# Fitting a minibinder to a methionine-rich sheet

An exposed β-sheet offers little depth in which to bury a side chain. When methionines lie beside histidines and charged residues, a binder must cover the greasy surface without leaving polar groups short of partners. Such a site, on a fibronectin type-III domain-containing protein from *Labilithrix luteola*, was the target of a 64-residue, three-helix minibinder.

Target sequence: MAACSSDSKPTDPIPASDAGNTEQTGNEADAGAEEDAESDAGKALAAPTITMVMKMAGGLHVTWTNNERDCDAIEGERKTKGTPGTDWAVVFTVPDGTVDNKHDAPLQAGTTYTYRLRCKKGADYSPYSNEMSGTP

Starting binder: DDEDFFDYFFRALRRLKERYRRRGGLSRANFEYYRRYFYYYFKRRGLNVDEEEIYEFLLHYFAA

Predicted starting complex, target first:
């Protein structure tokens, strides 16, 4: 019988061959703009843009667009909405500035949380992203 | 451990979004197929989600 392999599924949505998924990234551009580099030349890092905060697996999943290509990390802060005295706290740091999502769990169902993010490069930070809230 | 899992999940979602963007988006049958596919993928990894969470996530992810 010809059920010889499930690899013949139509248009497999899973990266069927992620084993060969080697990303070619050869853009270490030395831009040549002779800035005394990253001293205080006023190079402003672009803040990420949060695109989604959605209930998932006992918490919230945060997605964003990276607007700065050179971040070392993305730092995420959260506060609880509607609770007096609650302030921003860092709840995650993703040590790869190309990552564009993070799962924050566990969280209390029915409680609304607000997020903001920033790009971190060395000792420098971008401005904060837009704020976006979700309720798990 | 959950980080690697979500990293893989989002790699797959990005590929799907690109593939179906060029085709005008996902059909309802596509959404139902992938929601079941990812639901069983999550369950195999021991992550406790339900199919409705995945479905709603897919709808919003592909709408954005």
């Amino acid at each position: 019988m010809a059920a010889c392999s499930s690899d013949s599924k139509p248009t497999d949505p899973i990266p069927a061959s992620d084993a060969g998924n080697t990303e070619q990234t050869g853009n270490e551009a030395d831009a040549g703009a002779e800035e005394d580099a990253e001293s205080d030349a006023g190079k402003a890092l672009a803040a990420p843009t949060i695109t989604m905060v959605m209930k998932m697996a006992g918490g919230l999943h945060v997605t964003w667009t990276n607007n700065e290509r050179d971040c070392d990390a993305i730092e995420g802060e959260r506060k609880t909405k509607g609770t007096p005295g609650t302030d921003w706290a860092v709840v995650f740091t993703v040590p790869d500035g190309t990552v564009d999502n993070k799962h924050d769990a566990p969280l209390q169902a029915g409680t609304t949380y607000t997020y903001r993010l920033r790009c971190k490069k060395g000792a420098d930070y971008s401005p904060y992203s837009n704020e976006m809230s979700g309720t798990p | 451990d959950d980080e690697d899992f979500f990293d893989y999940f989002f790699r797959a979602l990005r590929r799907l979004k690109e593939r179906y963007r060029r085709r005008g988006g996902l059909s309802r049958a596509n959404f139902e197929y992938y929601r079941r596919y990812f639901y069983y993928y999550f369950k195999r990894r021991g992550l406790n989600v339900d199919e409705e969470e995945i479905y709603e996530f897919l709808l919003h992810y592909f709408a954005a």

All structures and changes in binding were computed, and none was measured. Each round was compared with the parent sequence, meaning the best design up to that point.

## Round 1

Serine was put in place of binder Val49, a loop residue resting against target Ala57. The modelled interaction became much weaker, and the binder could not be placed reliably. A small hydroxyl side chain probably could not reproduce valine's nonpolar contact.

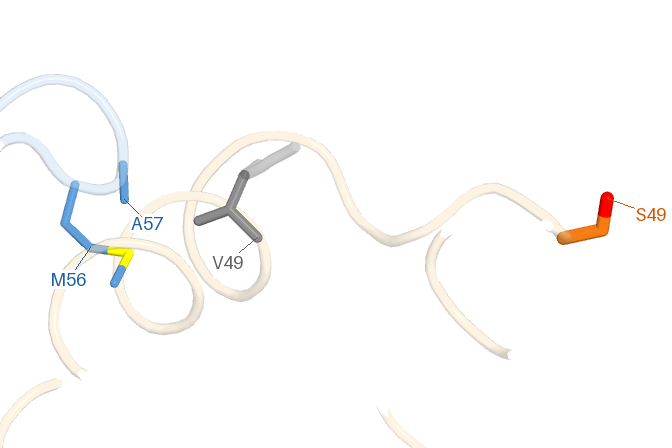
Serine (orange) in place of Val49 (gray), overlaid on the parent pose, with target Met56 and Ala57 (blue). In every panel, a dashed line is a polar contact in that particular model; the text follows the consensus of the predictions, so the two can differ.

## Round 2

The binder received methionine in place of Leu47, which had no lasting target contact, and tyrosine in place of Glu53, which lay against target Lys55 and Met56 and hydrogen-bonded to the Ala57 backbone. The pair came out far behind in the prediction, with no dependable binding geometry. Losing glutamate's hydrogen bond was a plausible cause, although neither substitution was tested alone.

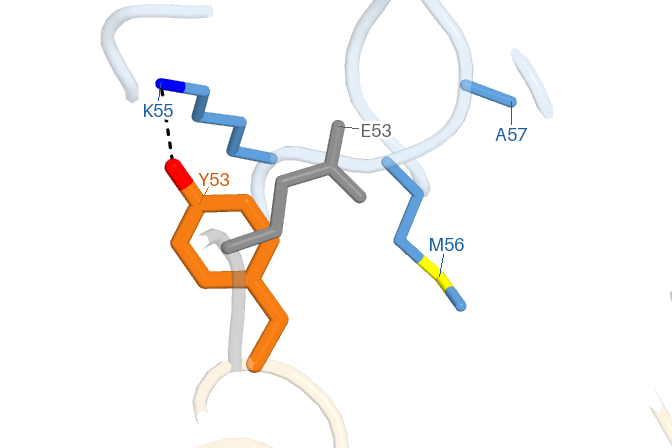
Tyrosine in place of Glu53, with target Lys55, Met56 and Ala57.

## Round 3

Proline went in place of Ala12, which grazed target Pro15 from the binder's first helix. The substitution was computed to be unfavorable and left the binder's placement uncertain. Proline lacks the amide hydrogen needed within a helix and may have distorted this one.

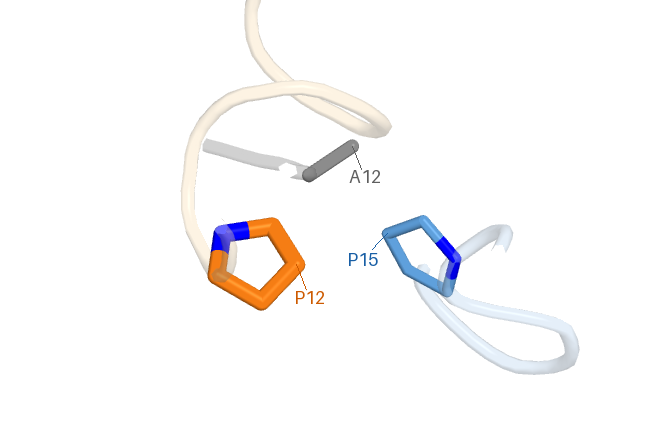
Proline in place of Ala12, overlaid on the parent pose, with target Pro15.

## Round 4

The binder took arginine in place of Phe6, glycine in place of Arg14, aspartate in place of Glu56 and phenylalanine in place of Tyr61. On the target, Phe6 had covered Met56, His61 and His103, and Tyr61 had met Met52, while Arg14 and Glu56 had only brushed Asp100 and Met54, respectively.

The modelled interaction weakened, and no clear arrangement emerged. Burying a charge or loosening a helix with glycine could have contributed, but the effects could not be separated.

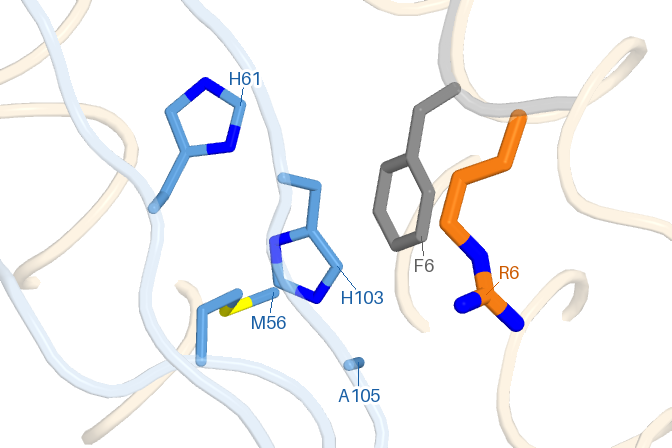
Arginine in place of Phe6, with target Met56, His61 and His103.

## Round 5

Leucine was tried in place of binder Phe6, the ring lying against target Met56, His61 and His103. This was computed to be strongly unfavorable, and the complex had no trustworthy structure. Hydrophobicity alone seemed insufficient here, perhaps because the histidines suited a flat aromatic partner.

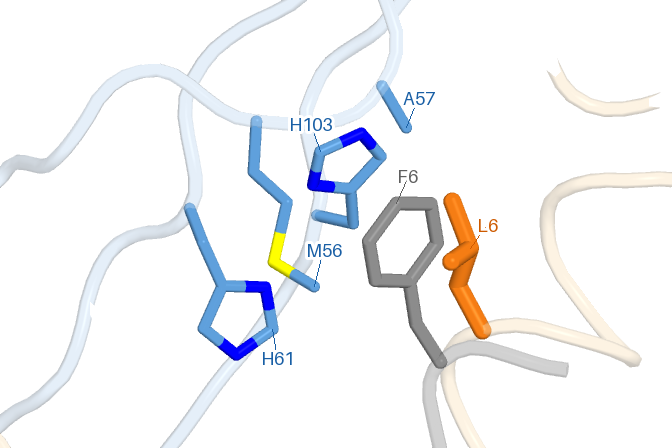
Leucine in place of Phe6, with target Met56, His61 and His103.

## Round 6

Glutamate in place of binder Phe38 accompanied lysine in place of Phe57. Phe38 had no regular target partner, whereas Phe57 reached from the third helix across target Met52, Met54, Met56 and His61. The variant fell far behind in the prediction and could not be positioned with confidence. A charge on the methionine patch was probably costly, though the other substitution may also have disturbed the fold.

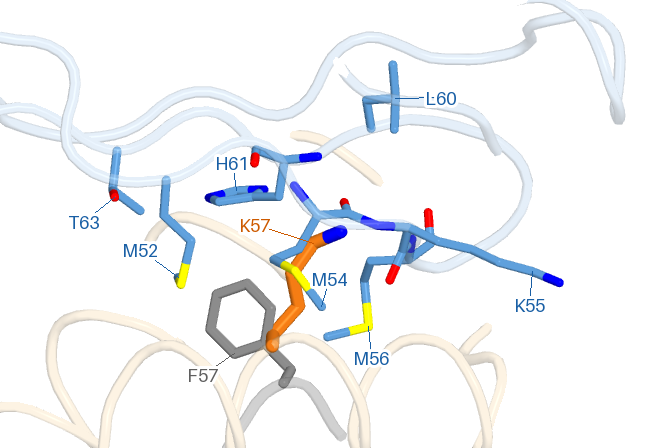
Lysine in place of Phe57, overlaid on the parent pose, with target Met52, Met54, Met56 and His61.

## Round 7

Tyrosine was placed at binder position 6, where phenylalanine still touched target Met56, His61 and His103. The modelled interaction grew stronger, and this variant became the parent sequence.

Tyr6 lay against both histidines and hydrogen-bonded to His103, giving up steady contact with Met56. Keeping the ring while adding a polar tip likely explained its advantage over both phenylalanine and leucine. The binder also shifted: its Tyr8 and Ala12 replaced Tyr33 and Tyr34 against target Pro13, and Tyr33 moved onto target Pro15.

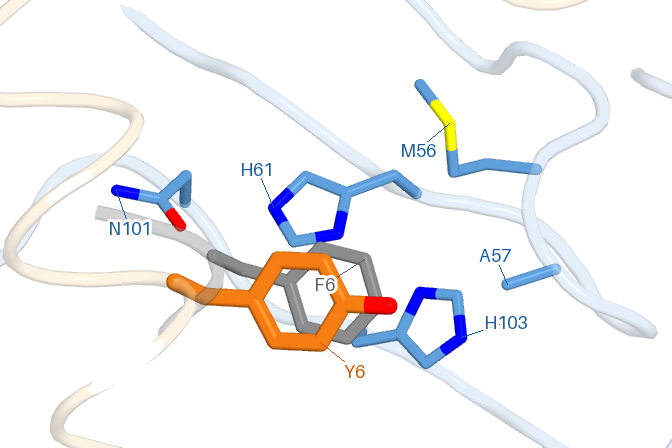
Tyrosine in place of Phe6, with target Met56, His61 and His103.

## Round 8

Arginine went in place of binder Tyr8, which leaned on target Thr11 and Pro13. It came out ahead in the prediction and was kept. The binder moved, and Arg8 held no persistent target contact, so the contacts did not explain the gain.

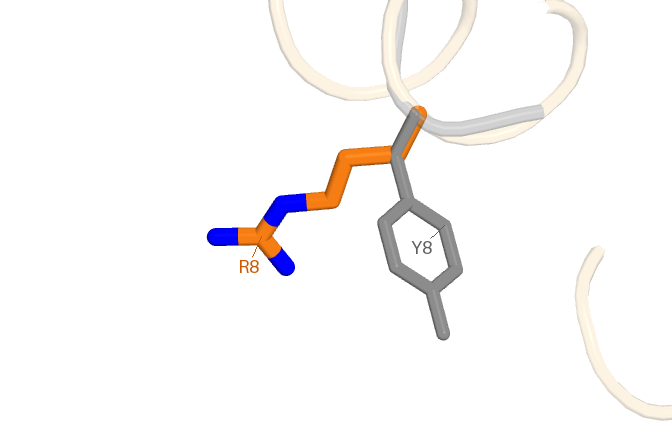
Arginine in place of Tyr8, with the parent overlaid on the new pose and no target residue near enough to draw.

## Round 9

Leucine stood in place of Ile54, a third-helix binder residue in glancing contact with target Met56. The modelled interaction weakened sharply, leaving no reliable pose. Because these side chains are isomers, shape was the likely issue: isoleucine's β-branch may have supported the packing behind the interface.

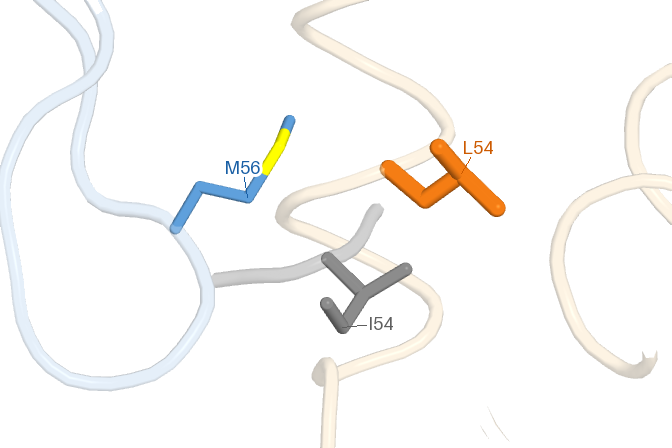
Leucine in place of Ile54, with target Met56.

## Round 10

The binder received tyrosine in place of Phe10, which covered target His61, Thr63 and Asn101, and glutamine in place of Asn30, which had no stable target contact. Together they were computed to be unfavorable.

In a shifted pose, Tyr10 kept those neighbors and hydrogen-bonded to Thr63, binder Ile54 settled against target Met56, and Gln30 remained unengaged. These contacts did not account for the loss, although a new hydrogen bond need not repay the cost of stripping water from a hydroxyl.

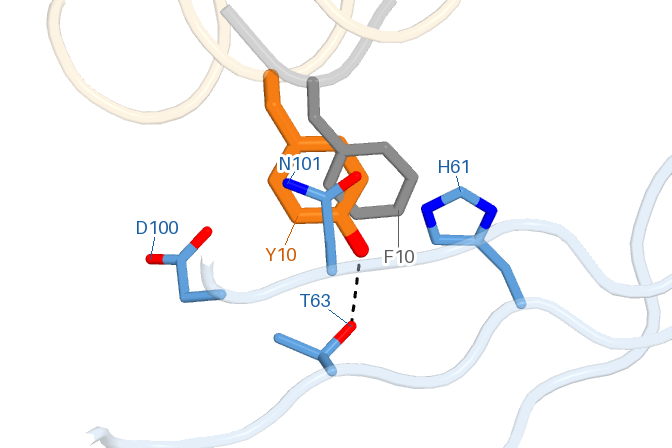
Tyrosine in place of Phe10, with target His61, Thr63 and Asn101.

## Round 11

Phenylalanine in place of binder Tyr61, a neighbor of target Met52, was now tested alone. It came out behind in the prediction. The ring still met Met52 after the binder shifted, leaving no evident reason why removing the hydroxyl mattered.

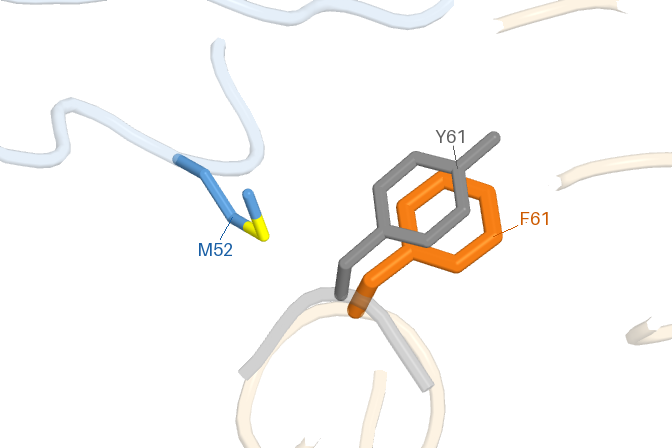
Phenylalanine in place of Tyr61, with target Met52.

## Round 12

Glutamine was put in place of Ala64, the binder's last residue, which had no sustained target contact. The modelled interaction strengthened, and the substitution joined the parent sequence. Gln64 reached target Met52, suggesting that its greater length extended coverage of the methionine patch.

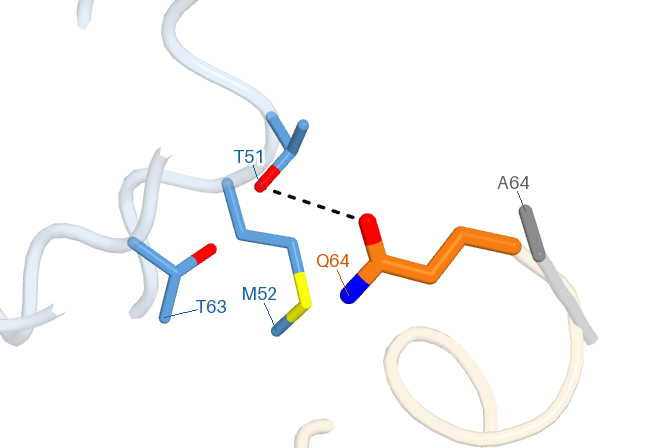
Glutamine in place of Ala64, with the parent overlaid on the new pose, beside target Thr51, Met52 and Thr63.

## Round 13

Arginine in place of binder Lys17 came with aspartate in place of Tyr34. Lys17 had no consistent target partner, and Tyr34 only skimmed target Ile14. The pair was computed to be favorable and was carried forward. The pose changed, but neither new residue steadily engaged the target, so the source of the gain remained unclear.

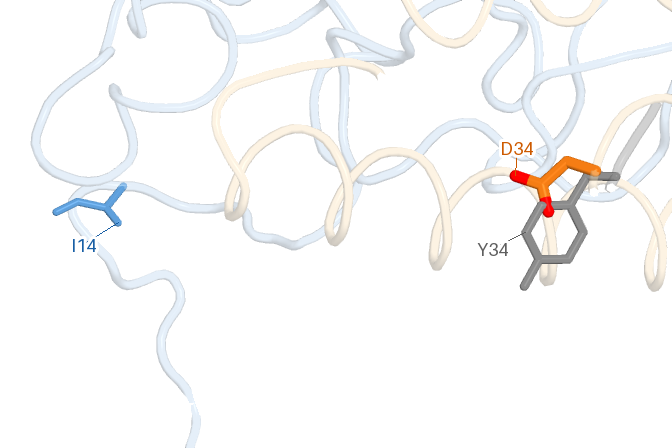
Aspartate in place of Tyr34, with target Ile14.

## Round 14

The binder took arginine in place of Glu32, valine in place of Ile54, arginine in place of His60 and leucine in place of Phe62. His60 had rested on target Met52 and Met54, Ile54 had brushed target Met56, and the others had no lasting target contacts. The modelled interaction became far weaker.

Among the new residues, only Arg60 held a contact, with Met52. As the binder moved, Tyr6 and Glu53 lost their hydrogen bonds and Gln64 left Met52. New contacts with target Ile14 and Pro15 apparently did not compensate, but no single substitution could be blamed.

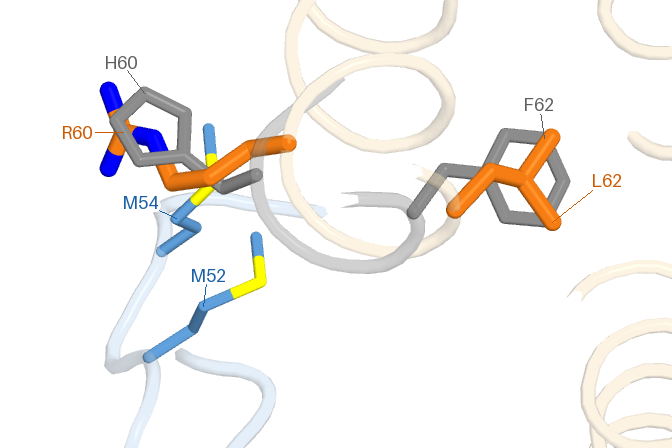
Arginine in place of His60 and leucine in place of Phe62, with the parent overlaid on the new pose, beside target Met52 and Met54.

## Round 15

Glutamine went in place of binder Glu3, then only lightly touching target Lys102, and tyrosine in place of Gln64, which lay on target Met52. The variant finished far behind in the prediction.

In the altered pose, binder Gln3 hydrogen-bonded to the backbone of target Asn101 and binder Asp7 also bonded to that residue, while Tyr64 lost hold of Met52. Uncovering the methionine or removing a negative charge near Lys102 may have outweighed the new bonds.

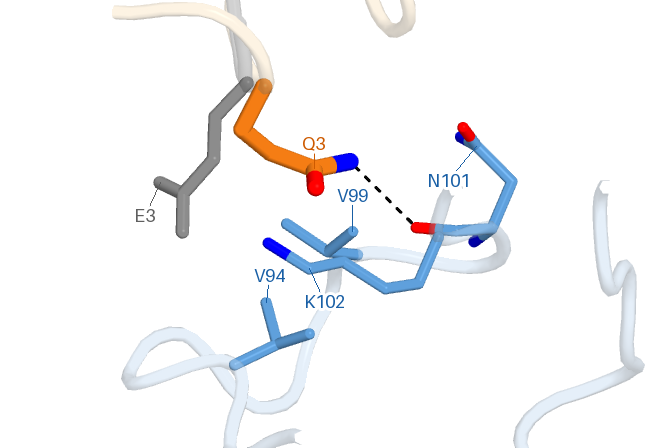
Glutamine in place of Glu3, with the parent overlaid on the new pose, beside target Asn101 and Lys102.

## Round 16

The binder received asparagine in place of Asp7, isoleucine in place of Phe10, lysine in place of Arg14 and phenylalanine in place of Tyr61. Asp7 had no steady partner, Phe10 touched target His61, Thr63 and Asn101, Arg14 formed a salt bridge with target Asp100, and Tyr61 met target Met52. The combination came out ahead in the prediction and was kept.

Asn7 hydrogen-bonded to Asn101, Ile10 retained His61 and Asn101, Lys14 preserved the salt bridge, and Phe61 stayed on Met52. With the binder repositioned, Gln64 also bonded to the backbone of target Thr51. The added hydrogen bonds may have helped, but credit belonged to the set, especially since Phe61 alone had been computed to be unfavorable.

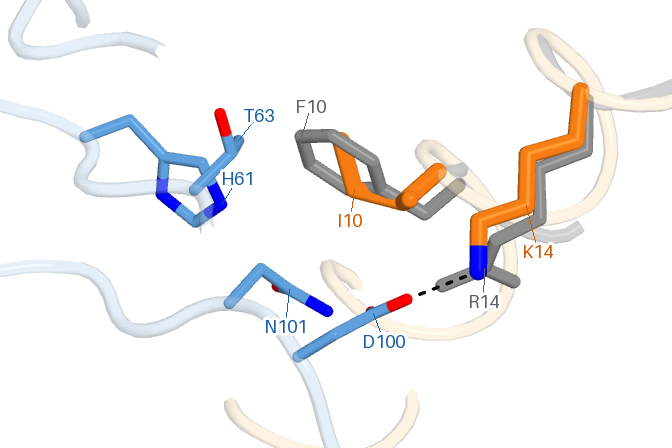
Isoleucine in place of Phe10 and lysine in place of Arg14, with the parent overlaid on the new pose, beside target His61, Thr63, Asp100 and Asn101.

## What the predictions favored

Round 16 gave the best design overall, far ahead of the start in the prediction and with a confidently modelled interface. It carried the new residues Tyr6, Asn7, Arg8, Ile10, Lys14, Arg17, Asp34, Phe61 and Gln64.

Final binder: DDEDFYNRFIRALKRLRERYRRRGGLSRANFEYDRRYFYYYFKRRGLNVDEEEIYEFLLHFFAQ

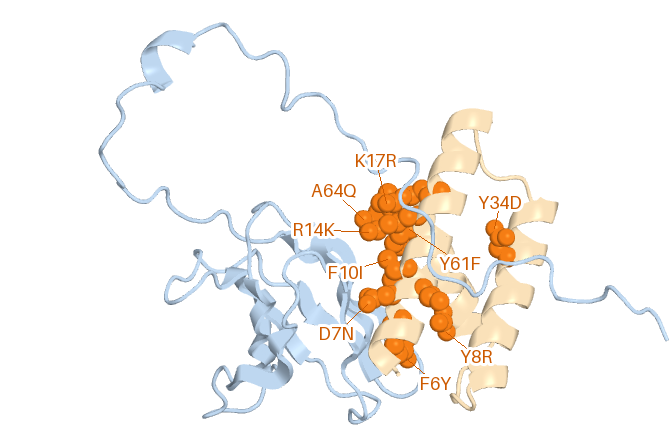
The final complex, with the target pale blue, the binder pale orange and side chains differing from the start as orange spheres.

The predictions favored broad coverage of target Met52, Met54 and Met56. The binder's aromatic Phe57 spanned this patch, supported by nonpolar Phe9, Phe42 and Ile54 at Met56, and by the rings of His60 and Phe61 and the long Gln64 side chain at Met52. Beside it, target Ala57 suited a nonpolar contact from Val49 and a backbone hydrogen bond to Glu53.

On the polar side, the favored binder offered a hydroxyl-bearing ring at position 6 for the target histidines, a hydrophobic residue at 10, an amide at 7 for Asn101, and complementary charges at 3 and 14 for Lys102 and Asp100.

The predictions disfavored leucine at binder positions 6 or 54, serine at 49 and proline at 12. Less certainly, because other substitutions accompanied them, they argued against positive charges at 57 or 60 and tyrosine at 10, 53 or 64. Extra hydrogen bonds did not ensure a predicted gain, and the favored designs all kept the methionine patch covered.